The target was the Group II intron maturase-specific domain-containing protein.

Target sequence: MNCRPSRSAKRKFKDKLRKLTSRKRPGTFHEIITKINQTTTGWINYYGISNMKSFIKDIQQWLHHRLRQLIWKRWKLVRTKYKMLRKYGINHEDAMKLANTRKGYWRVSLNDIIHRAIPNEKLRKWGLKDLSTLYELRYLKG

Starting binder sequence: ESIKEIIKDLKKELKKMKKLEDKYVKAGDAEALQILIDEINEMIDFIEDKLEDDSISKKDLDELEDLLEDFEDLNYDVQMDKKMVELDLAE

Predicted structure:
Amino acid sequence: MNCRPSRSAKRKFKDKLRKLTSRKRPGTFHEIITKINQTTTGWINYYGISNMKSFIKDIQQWLHHRLRQLIWKRWKLVRTKYKMLRKYGINHEDAMKLANTRKGYWRVSLNDIIHRAIPNEKLRKWGLKDLSTLYELRYLKG
Amino acid sequence: ESIKEIIKDLKKELKKMKKLEDKYVKAGDAEALQILIDEINEMIDFIEDKLEDDSISKKDLDELEDLLEDFEDLNYDVQMDKKMVELDLAE
Repeated sequence: MNCRPSRSAKRKFKDKLRKLTSRKRPGTFHEIITKINQTTTGWINYYGISNMKSFIKDIQQWLHHRLRQLIWKRWKLVRTKYKMLRKYGINHEDAMKLANTRKGYWRVSLNDIIHRAIPNEKLRKWGLKDLSTLYELRYLKG
Repeated sequence: ESIKEIIKDLKKELKKMKKLEDKYVKAGDAEALQILIDEINEMIDFIEDKLEDDSISKKDLDELEDLLEDFEDLNYDVQMDKKMVELDLAE
């Protein structure tokens, strides 16, 4: 049985997740996570009998990055950004530098520091379902 | 060229690049996607240079920062598009 997702199916999946993680989208973070989980569970239940481990790994990394950026943008104020970075274990110098920057050169450093502040396990604690786990469970059934 | 015109042109360019993303993904063209990534990085560099201009109003700087974030988000999305196209080609 060949339920392998087409290029179009993978693109539609990514586009749906992109819209759900737009930094301009209204809704609470919990509401966004719920809609993501509904989308990912349904898609993986349909296609998860096929061999797509690399795609699942890559799309999950991309999704986690989008969520970190969404969270970062929702903090808005320099003071809030600094406070939250400190709360999540980022040292004073890095937190001050990032909270005050207007420069895009931070995109490399910001990804690393924001990843340390909001690691994958914190996203899971907030309710995000792990796509690799969903895929492995579905693939074993199929 | 006034800063208002620059901002207008950047918004037009962002929309154009999103259409090119869609086109190149449908075509499965990883090399075109790489060229698009390079062009987006050039836009990012341009905006970063403008953010150092002390003559630009705070309102216009805020709009430029919002555009910078939009181009950075697009850059990451297109990098993922290229990975997806490359995975399909490796089949």

All structures and outcomes here were computed, so each verdict reflects a predicted interface rather than a measured affinity.

## Mutant 1

The Y76Q + K83L mutant was predicted to engage the target far less strongly than the starting design, the first incumbent. On the binder's third helix, Tyr76 had rested against target His65, while Lys83 had only grazed target Asp58. The mutant could not be placed reliably on the target, so no new contacts were available to explain the loss.

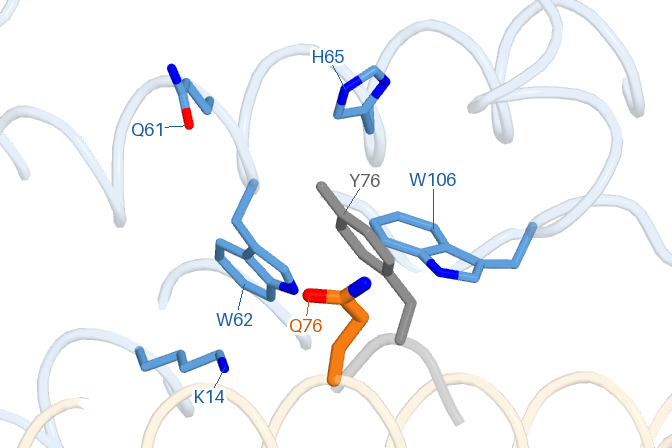
Y76Q near target Trp62, His65 and Trp106, with the old side chain in gray, the new one in orange and target residues in blue. Only one of the repeated predictions is pictured each time, with dashes for its possible hydrogen bonds; only those that persist from model to model count as bonds in the text.

## Mutant 2

After V25E + E69D, affinity was expected to increase, and this mutant became the incumbent. On the binder's first helix, Val25 had simply leaned on target Arg11. Glu25 kept that contact, formed salt bridges with target Arg7 and Arg11, and added a backbone hydrogen bond to Arg7. On the third helix, the shorter Asp69 preserved the bridges to target Arg23 and Lys73 while gaining packing and a backbone hydrogen bond with Arg23. Both acids plausibly suited their basic surroundings, though neither was tested alone.

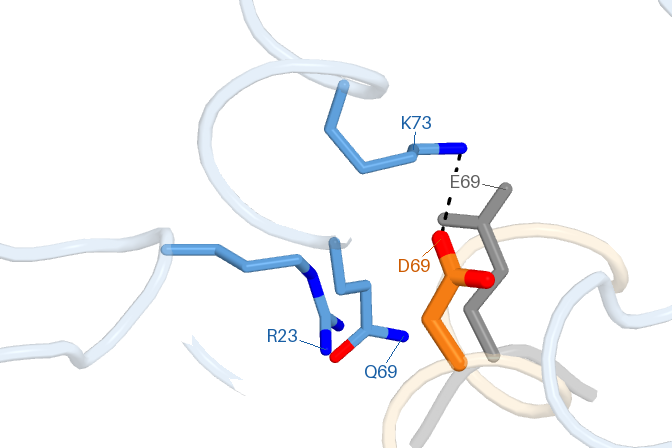
E69D beside target Arg23, Gln69 and Lys73.

## Mutant 3

For E25Q + E65D, the computed call was weaker binding than the incumbent's. Binder Gln25 could hydrogen-bond to target Arg11 but, lacking a charge, lost both salt bridges. Shortening Glu65 on the third helix likewise broke its bridges to target Lys73 and Arg102. Lost charge pairing at either site could have been responsible.

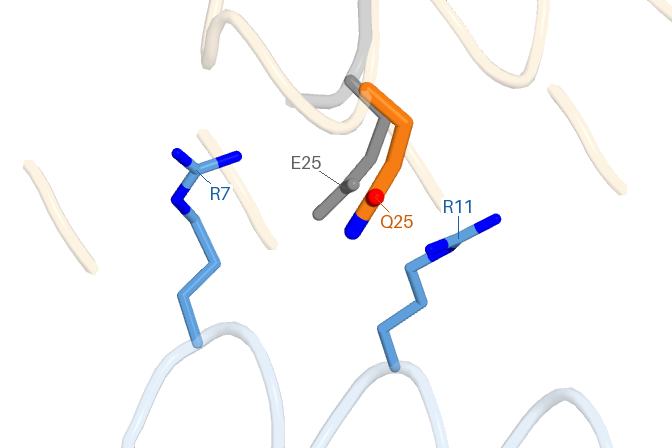
E25Q beside target Arg7 and Arg11.

## Mutant 4

With L51D + D62E, the modelled binder appeared to hold the target far less tightly. Leu51 on its second helix had lain against target Arg102, with which Asp62 on its third helix had formed a salt bridge. No dependable arrangement emerged for the mutant. Putting a charge where leucine had packed may have been costly, but that remained conjecture.

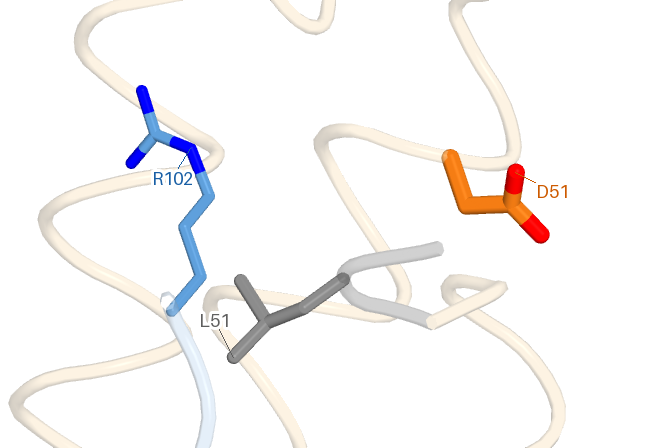
L51D near target Arg102, with the mutant laid onto the incumbent's pose.

## Mutant 5

The D73H + M84S mutant was predicted to engage the target much less strongly than the incumbent. On the binder's third helix, His73 hydrogen-bonded to target Arg66 and Gln69 but gave up the aspartate's salt bridge to Arg23. Binder Met84 had spread across target Lys10, Arg11, Lys14 and Phe55, whereas the small serine reached only Arg7. The pair thus removed both a charge and a broad nonpolar contact.

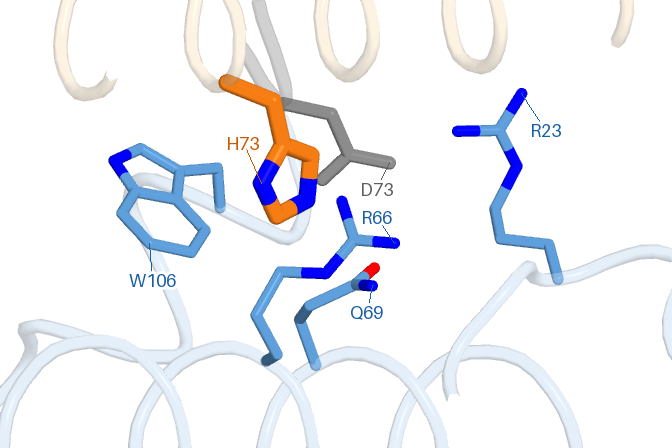
D73H among target Arg23, Arg66, Gln69 and Trp106.

## Mutant 6

After L87V + D88W, affinity was expected to drop sharply. Near the end of the binder's third helix, Leu87 had covered target Ser54 and Phe55, and Asp88 had paired with target Arg7. The shorter valine hardly reached Ser54, and tryptophan, for all its bulk, only brushed target Lys10. Neither replaced the contacts it removed.

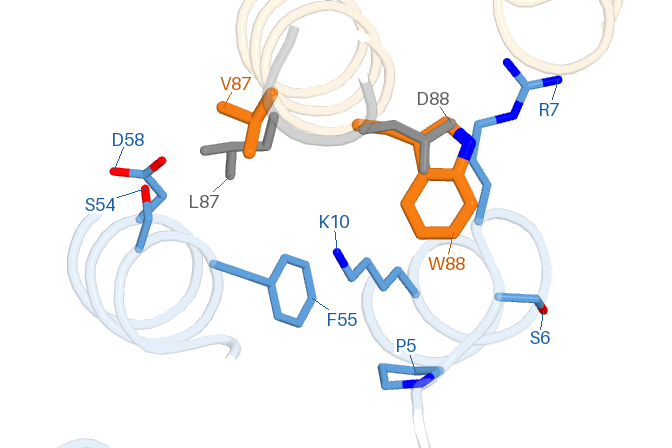
L87V + D88W near target Arg7, Lys10, Ser54 and Phe55.

## Mutant 7

For D22S + L87E, the computed call was roughly unchanged binding, so the incumbent stayed. Ser22 on the binder's first helix lost the salt bridge to target Arg11, and binder Glu87 traded leucine's packing for a place near the like-charged target Asp58. Both changes looked unfavorable, and the contacts did not explain why they were tolerated.

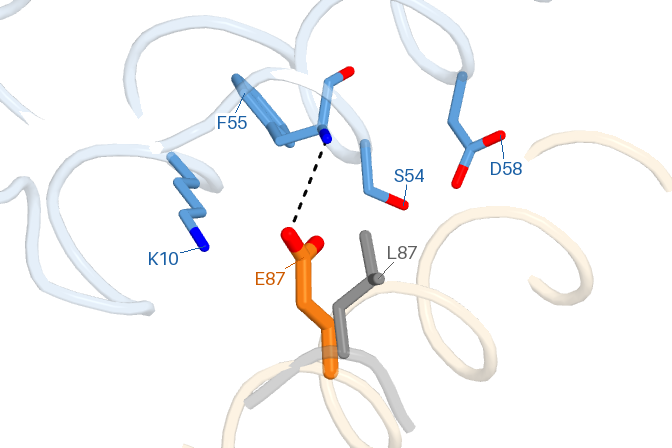
L87E near target Lys10, Ser54, Phe55 and Asp58.

## Mutant 8

With L68Y + M84I, the modelled binder appeared to hold the target more tightly, and both swaps were carried forward. On its third helix, Tyr68 kept leucine's contact with target Gly104, hydrogen-bonded to that residue's backbone and reached the neighboring Lys103. Binder Glu48 meanwhile lost its own bond to Gly104. Binder Ile84 settled against target Arg7, Lys10 and Phe55, retaining nonpolar contact that serine had lost in mutant 5. Either swap could have supplied the gain.

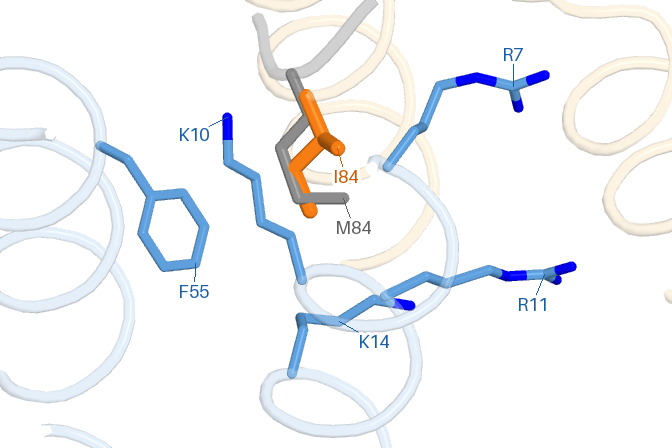
M84I among target Arg7, Lys10, Arg11, Lys14 and Phe55.

## Mutant 9

The D77Y + M80I mutant was predicted to engage the target far less strongly than the new incumbent. Midway along the binder's third helix, Tyr77 still touched target Lys14 and Arg18 and hydrogen-bonded to Asp15, but both of the aspartate's salt bridges were gone. Binder Met80 had nestled among target Lys14, Phe55, Asp58, Ile59 and Trp62. Isoleucine reached only Lys14 and Trp62, suggesting that a short, branched side chain fitted this site poorly.

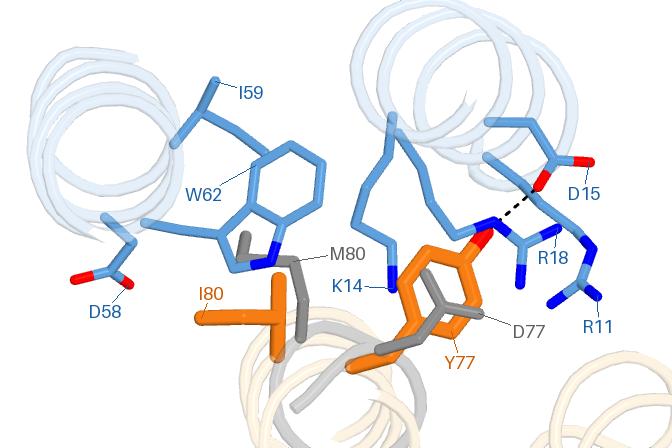
D77Y + M80I near target Lys14, Asp15, Arg18, Asp58, Ile59 and Trp62.

## Mutant 10

After Y68L + Y76S, affinity was expected to rise, and this mutant took over as incumbent. Binder position 68 returned to leucine, and binder Glu48 regained its hydrogen bond to the backbone of target Gly104. Binder Ser76 shed tyrosine's packing against target Trp62, His65 and Arg66, yet kept the backbone bond to Trp62 and the contact with Trp106, and hydrogen-bonded to Arg66. Removing two bulky rings may have let the helix seat better.

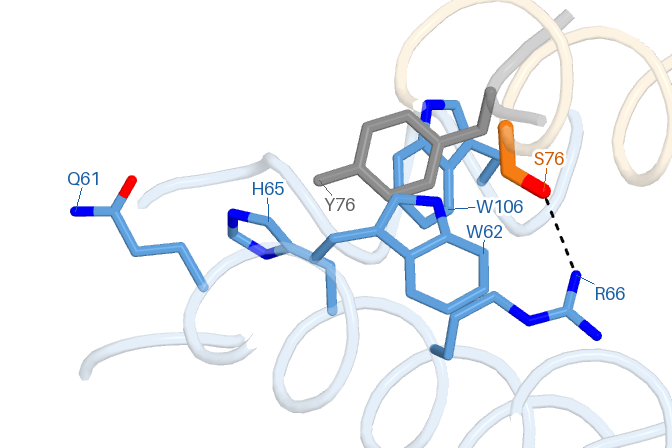
Y76S among target Trp62, His65, Arg66 and Trp106.

## Mutant 11

For K26Y + D73L, the computed call was greatly weakened binding. Tyr26 on the binder's first helix kept the backbone hydrogen bond to target Arg7. Binder Asp73 had bridged target Arg23 and Arg66 and hydrogen-bonded to Tyr105, whereas leucine merely lay against Arg66 and Gln69. Together with mutant 5, this suggested that the site between the arginines favored an acid.

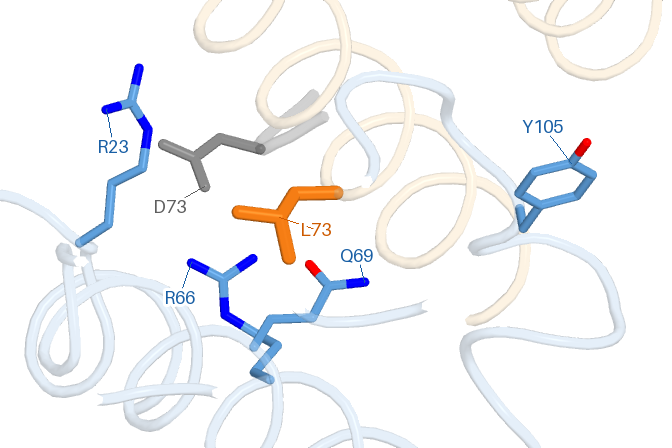
D73L among target Arg23, Arg66, Gln69 and Tyr105.

## Mutant 12

With S76A + L89Q, the modelled binder appeared to hold the target about as tightly, and the incumbent was retained. Binder Ala76 lost the hydrogen bond to target Arg66 but kept the contacts with Trp62 and Trp106. Position 89, late in the third helix, made no consistent contact before or after. The serine hydroxyl therefore seemed dispensable.

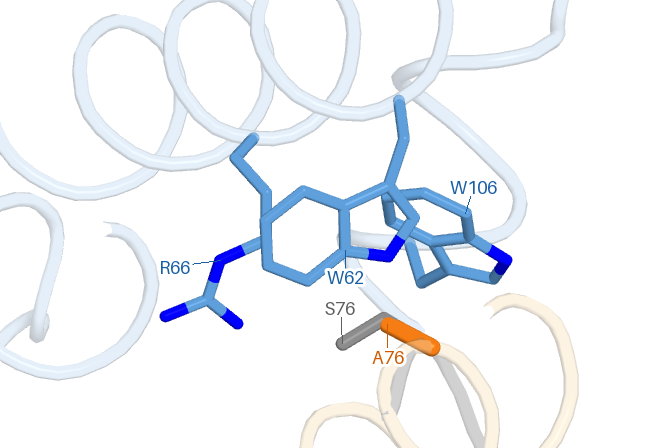
S76A beside target Trp62, Arg66 and Trp106.

## Mutant 13

The D22E + S76I mutant was predicted to engage the target far less strongly than the incumbent. Binder Glu22 lost the bridge to target Arg11, and binder Ile76 lost the bond to target Arg66, but mutants 7 and 12 had tolerated those same losses. Binder Asn41 and Ile44 also let go of target Arg107, hinting that the branched isoleucine may have disturbed the wider fit.

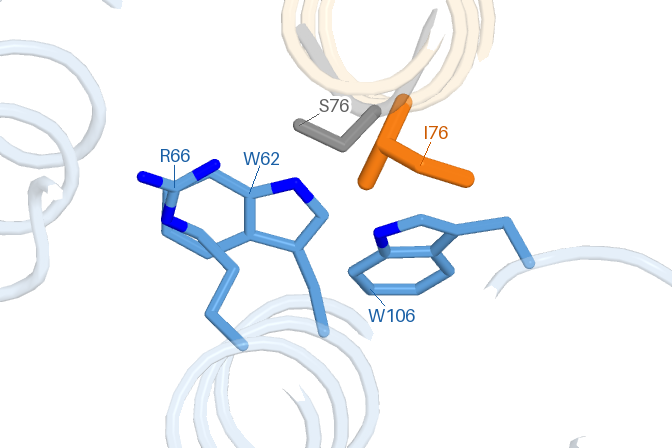
S76I beside target Trp62, Arg66 and Trp106.

## Mutant 14

After N75F + M80L, affinity was expected to fall steeply. On the binder's third helix, Phe75 kept asparagine's contact with target Trp106 and added Arg107. Binder Leu80 touched target Lys14, Asp58, Ile59 and Trp62, just as methionine had. These contacts did not explain the fall, although a few others were lost elsewhere.

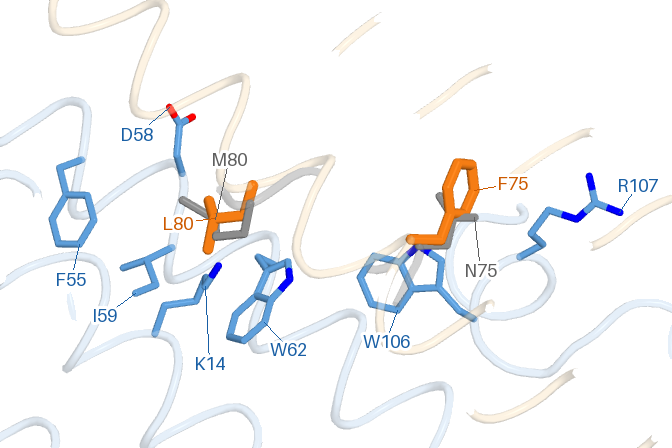
N75F + M80L near target Lys14, Asp58, Ile59, Trp62, Trp106 and Arg107.

## Mutant 15

For D69Y + L87N, the computed call was weaker binding. Binder Tyr69 lay against target Arg23, Lys73 and Tyr105 but could not replace the aspartate's salt bridges. Binder Asn87 only skimmed target Ser54 and Phe55. Since mutant 7 had tolerated losing that packing, the missing charge at 69 seemed the likelier cause.

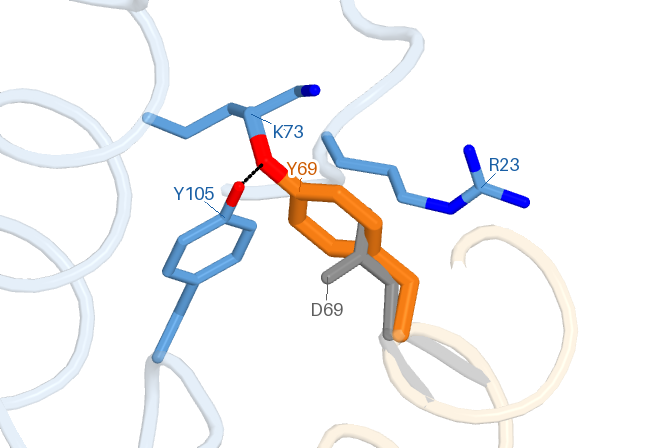
D69Y beside target Arg23, Lys73 and Tyr105.

## Mutant 16

With E25F + N75H, the modelled binder appeared to hold the target less tightly. Binder Phe25 rested on target Arg7 and Arg11 without pairing with their charges, while binder His75 gained a hydrogen bond to target Trp106. As in mutant 3, the decline accompanied loss of the acid at 25, suggesting that packing was no substitute there.

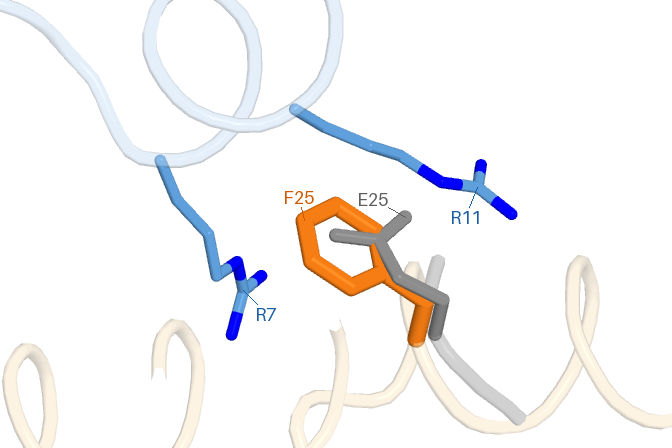
E25F beside target Arg7 and Arg11.

## Mutant 17

The D69E + S76F mutant was predicted to engage the target less strongly than the incumbent. Binder Glu69 kept the salt bridge to target Arg23 but lost the one to Lys73. Binder Phe76 restored aromatic packing against target Trp62, His65 and Arg66 while giving up the hydrogen bond to Arg66. Both sites may have preferred the shorter side chain.

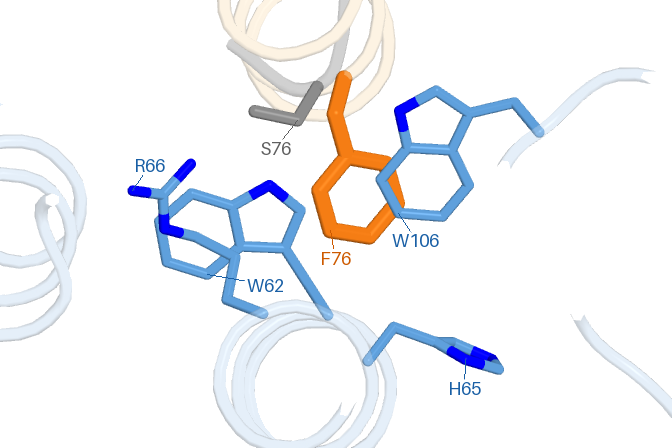
S76F among target Trp62, His65, Arg66 and Trp106.

## Mutant 18

After I47A + E72D, affinity was expected to decrease greatly. Glu72 on the binder's third helix had hydrogen-bonded to the backbone of target Tyr105, Trp106 and Arg107. The shorter aspartate kept only the Trp106 bond and paired with target Lys73, and the binder shifted on the target. Lost reach was a plausible cause, though trimming Ile47, a second-helix residue with no consistent target contact, might have loosened the binder's own fold.

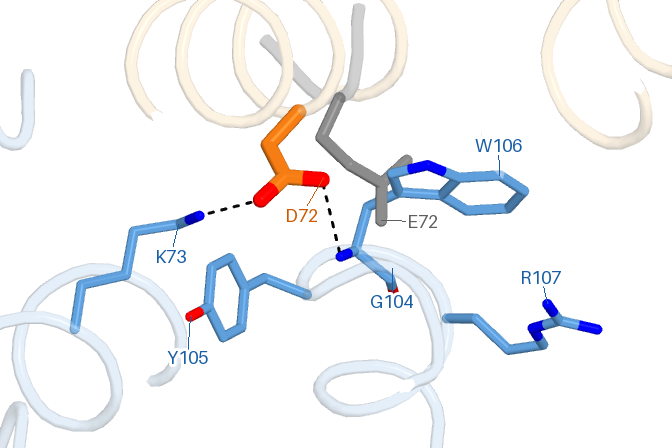
E72D near target Lys73, Gly104, Tyr105, Trp106 and Arg107.

## The best design and what the target favored

Mutant 10 was the best overall, carrying V25E + E69D + Y76S + M84I relative to the start. It was predicted to bind far better than the starting design, with a confidently modelled interface.

Final binder sequence: ESIKEIIKDLKKELKKMKKLEDKYEKAGDAEALQILIDEINEMIDFIEDKLEDDSISKKDLDELEDLLDDFEDLNSDVQMDKKIVELDLAE

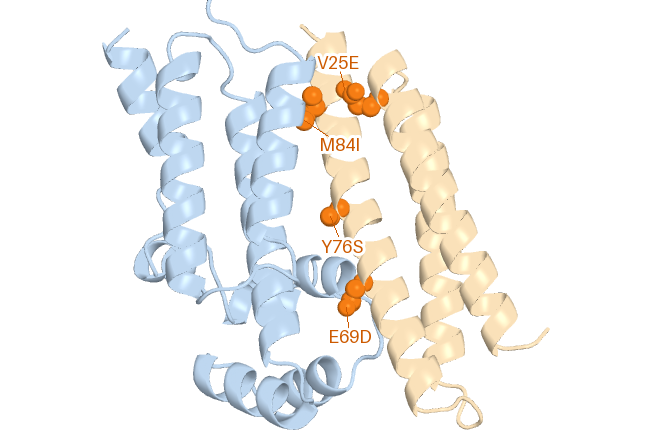
The whole final complex, with the target in pale blue, the binder in pale orange and the side chains that differ from the start as orange spheres.

The predictions favored an acidic binder face against this arginine- and lysine-rich site, with the third helix carrying most of the interface. Because swaps came in pairs, each positional preference remained an inference. The favored binder acids were Glu25 facing target Arg7 and Arg11, Asp69 facing Arg23 and Lys73, Asp73 facing Arg23 and Arg66, and Asp77 facing Lys14 and Arg18. Length seemed to matter too, with aspartate preferred at binder position 69 but glutamate at 72, where it reached the target backbone from Tyr105 to Arg107.

Among those charges, the predictions favored a flexible methionine at binder position 80 against target Ile59 and Trp62, a nonpolar isoleucine at 84 against target Phe55, and a small serine or alanine at 76 beside target Trp106. They argued against neutralizing the key acids, shortening Glu72, replacing Met80 with a branched side chain, or putting bulk back at 76.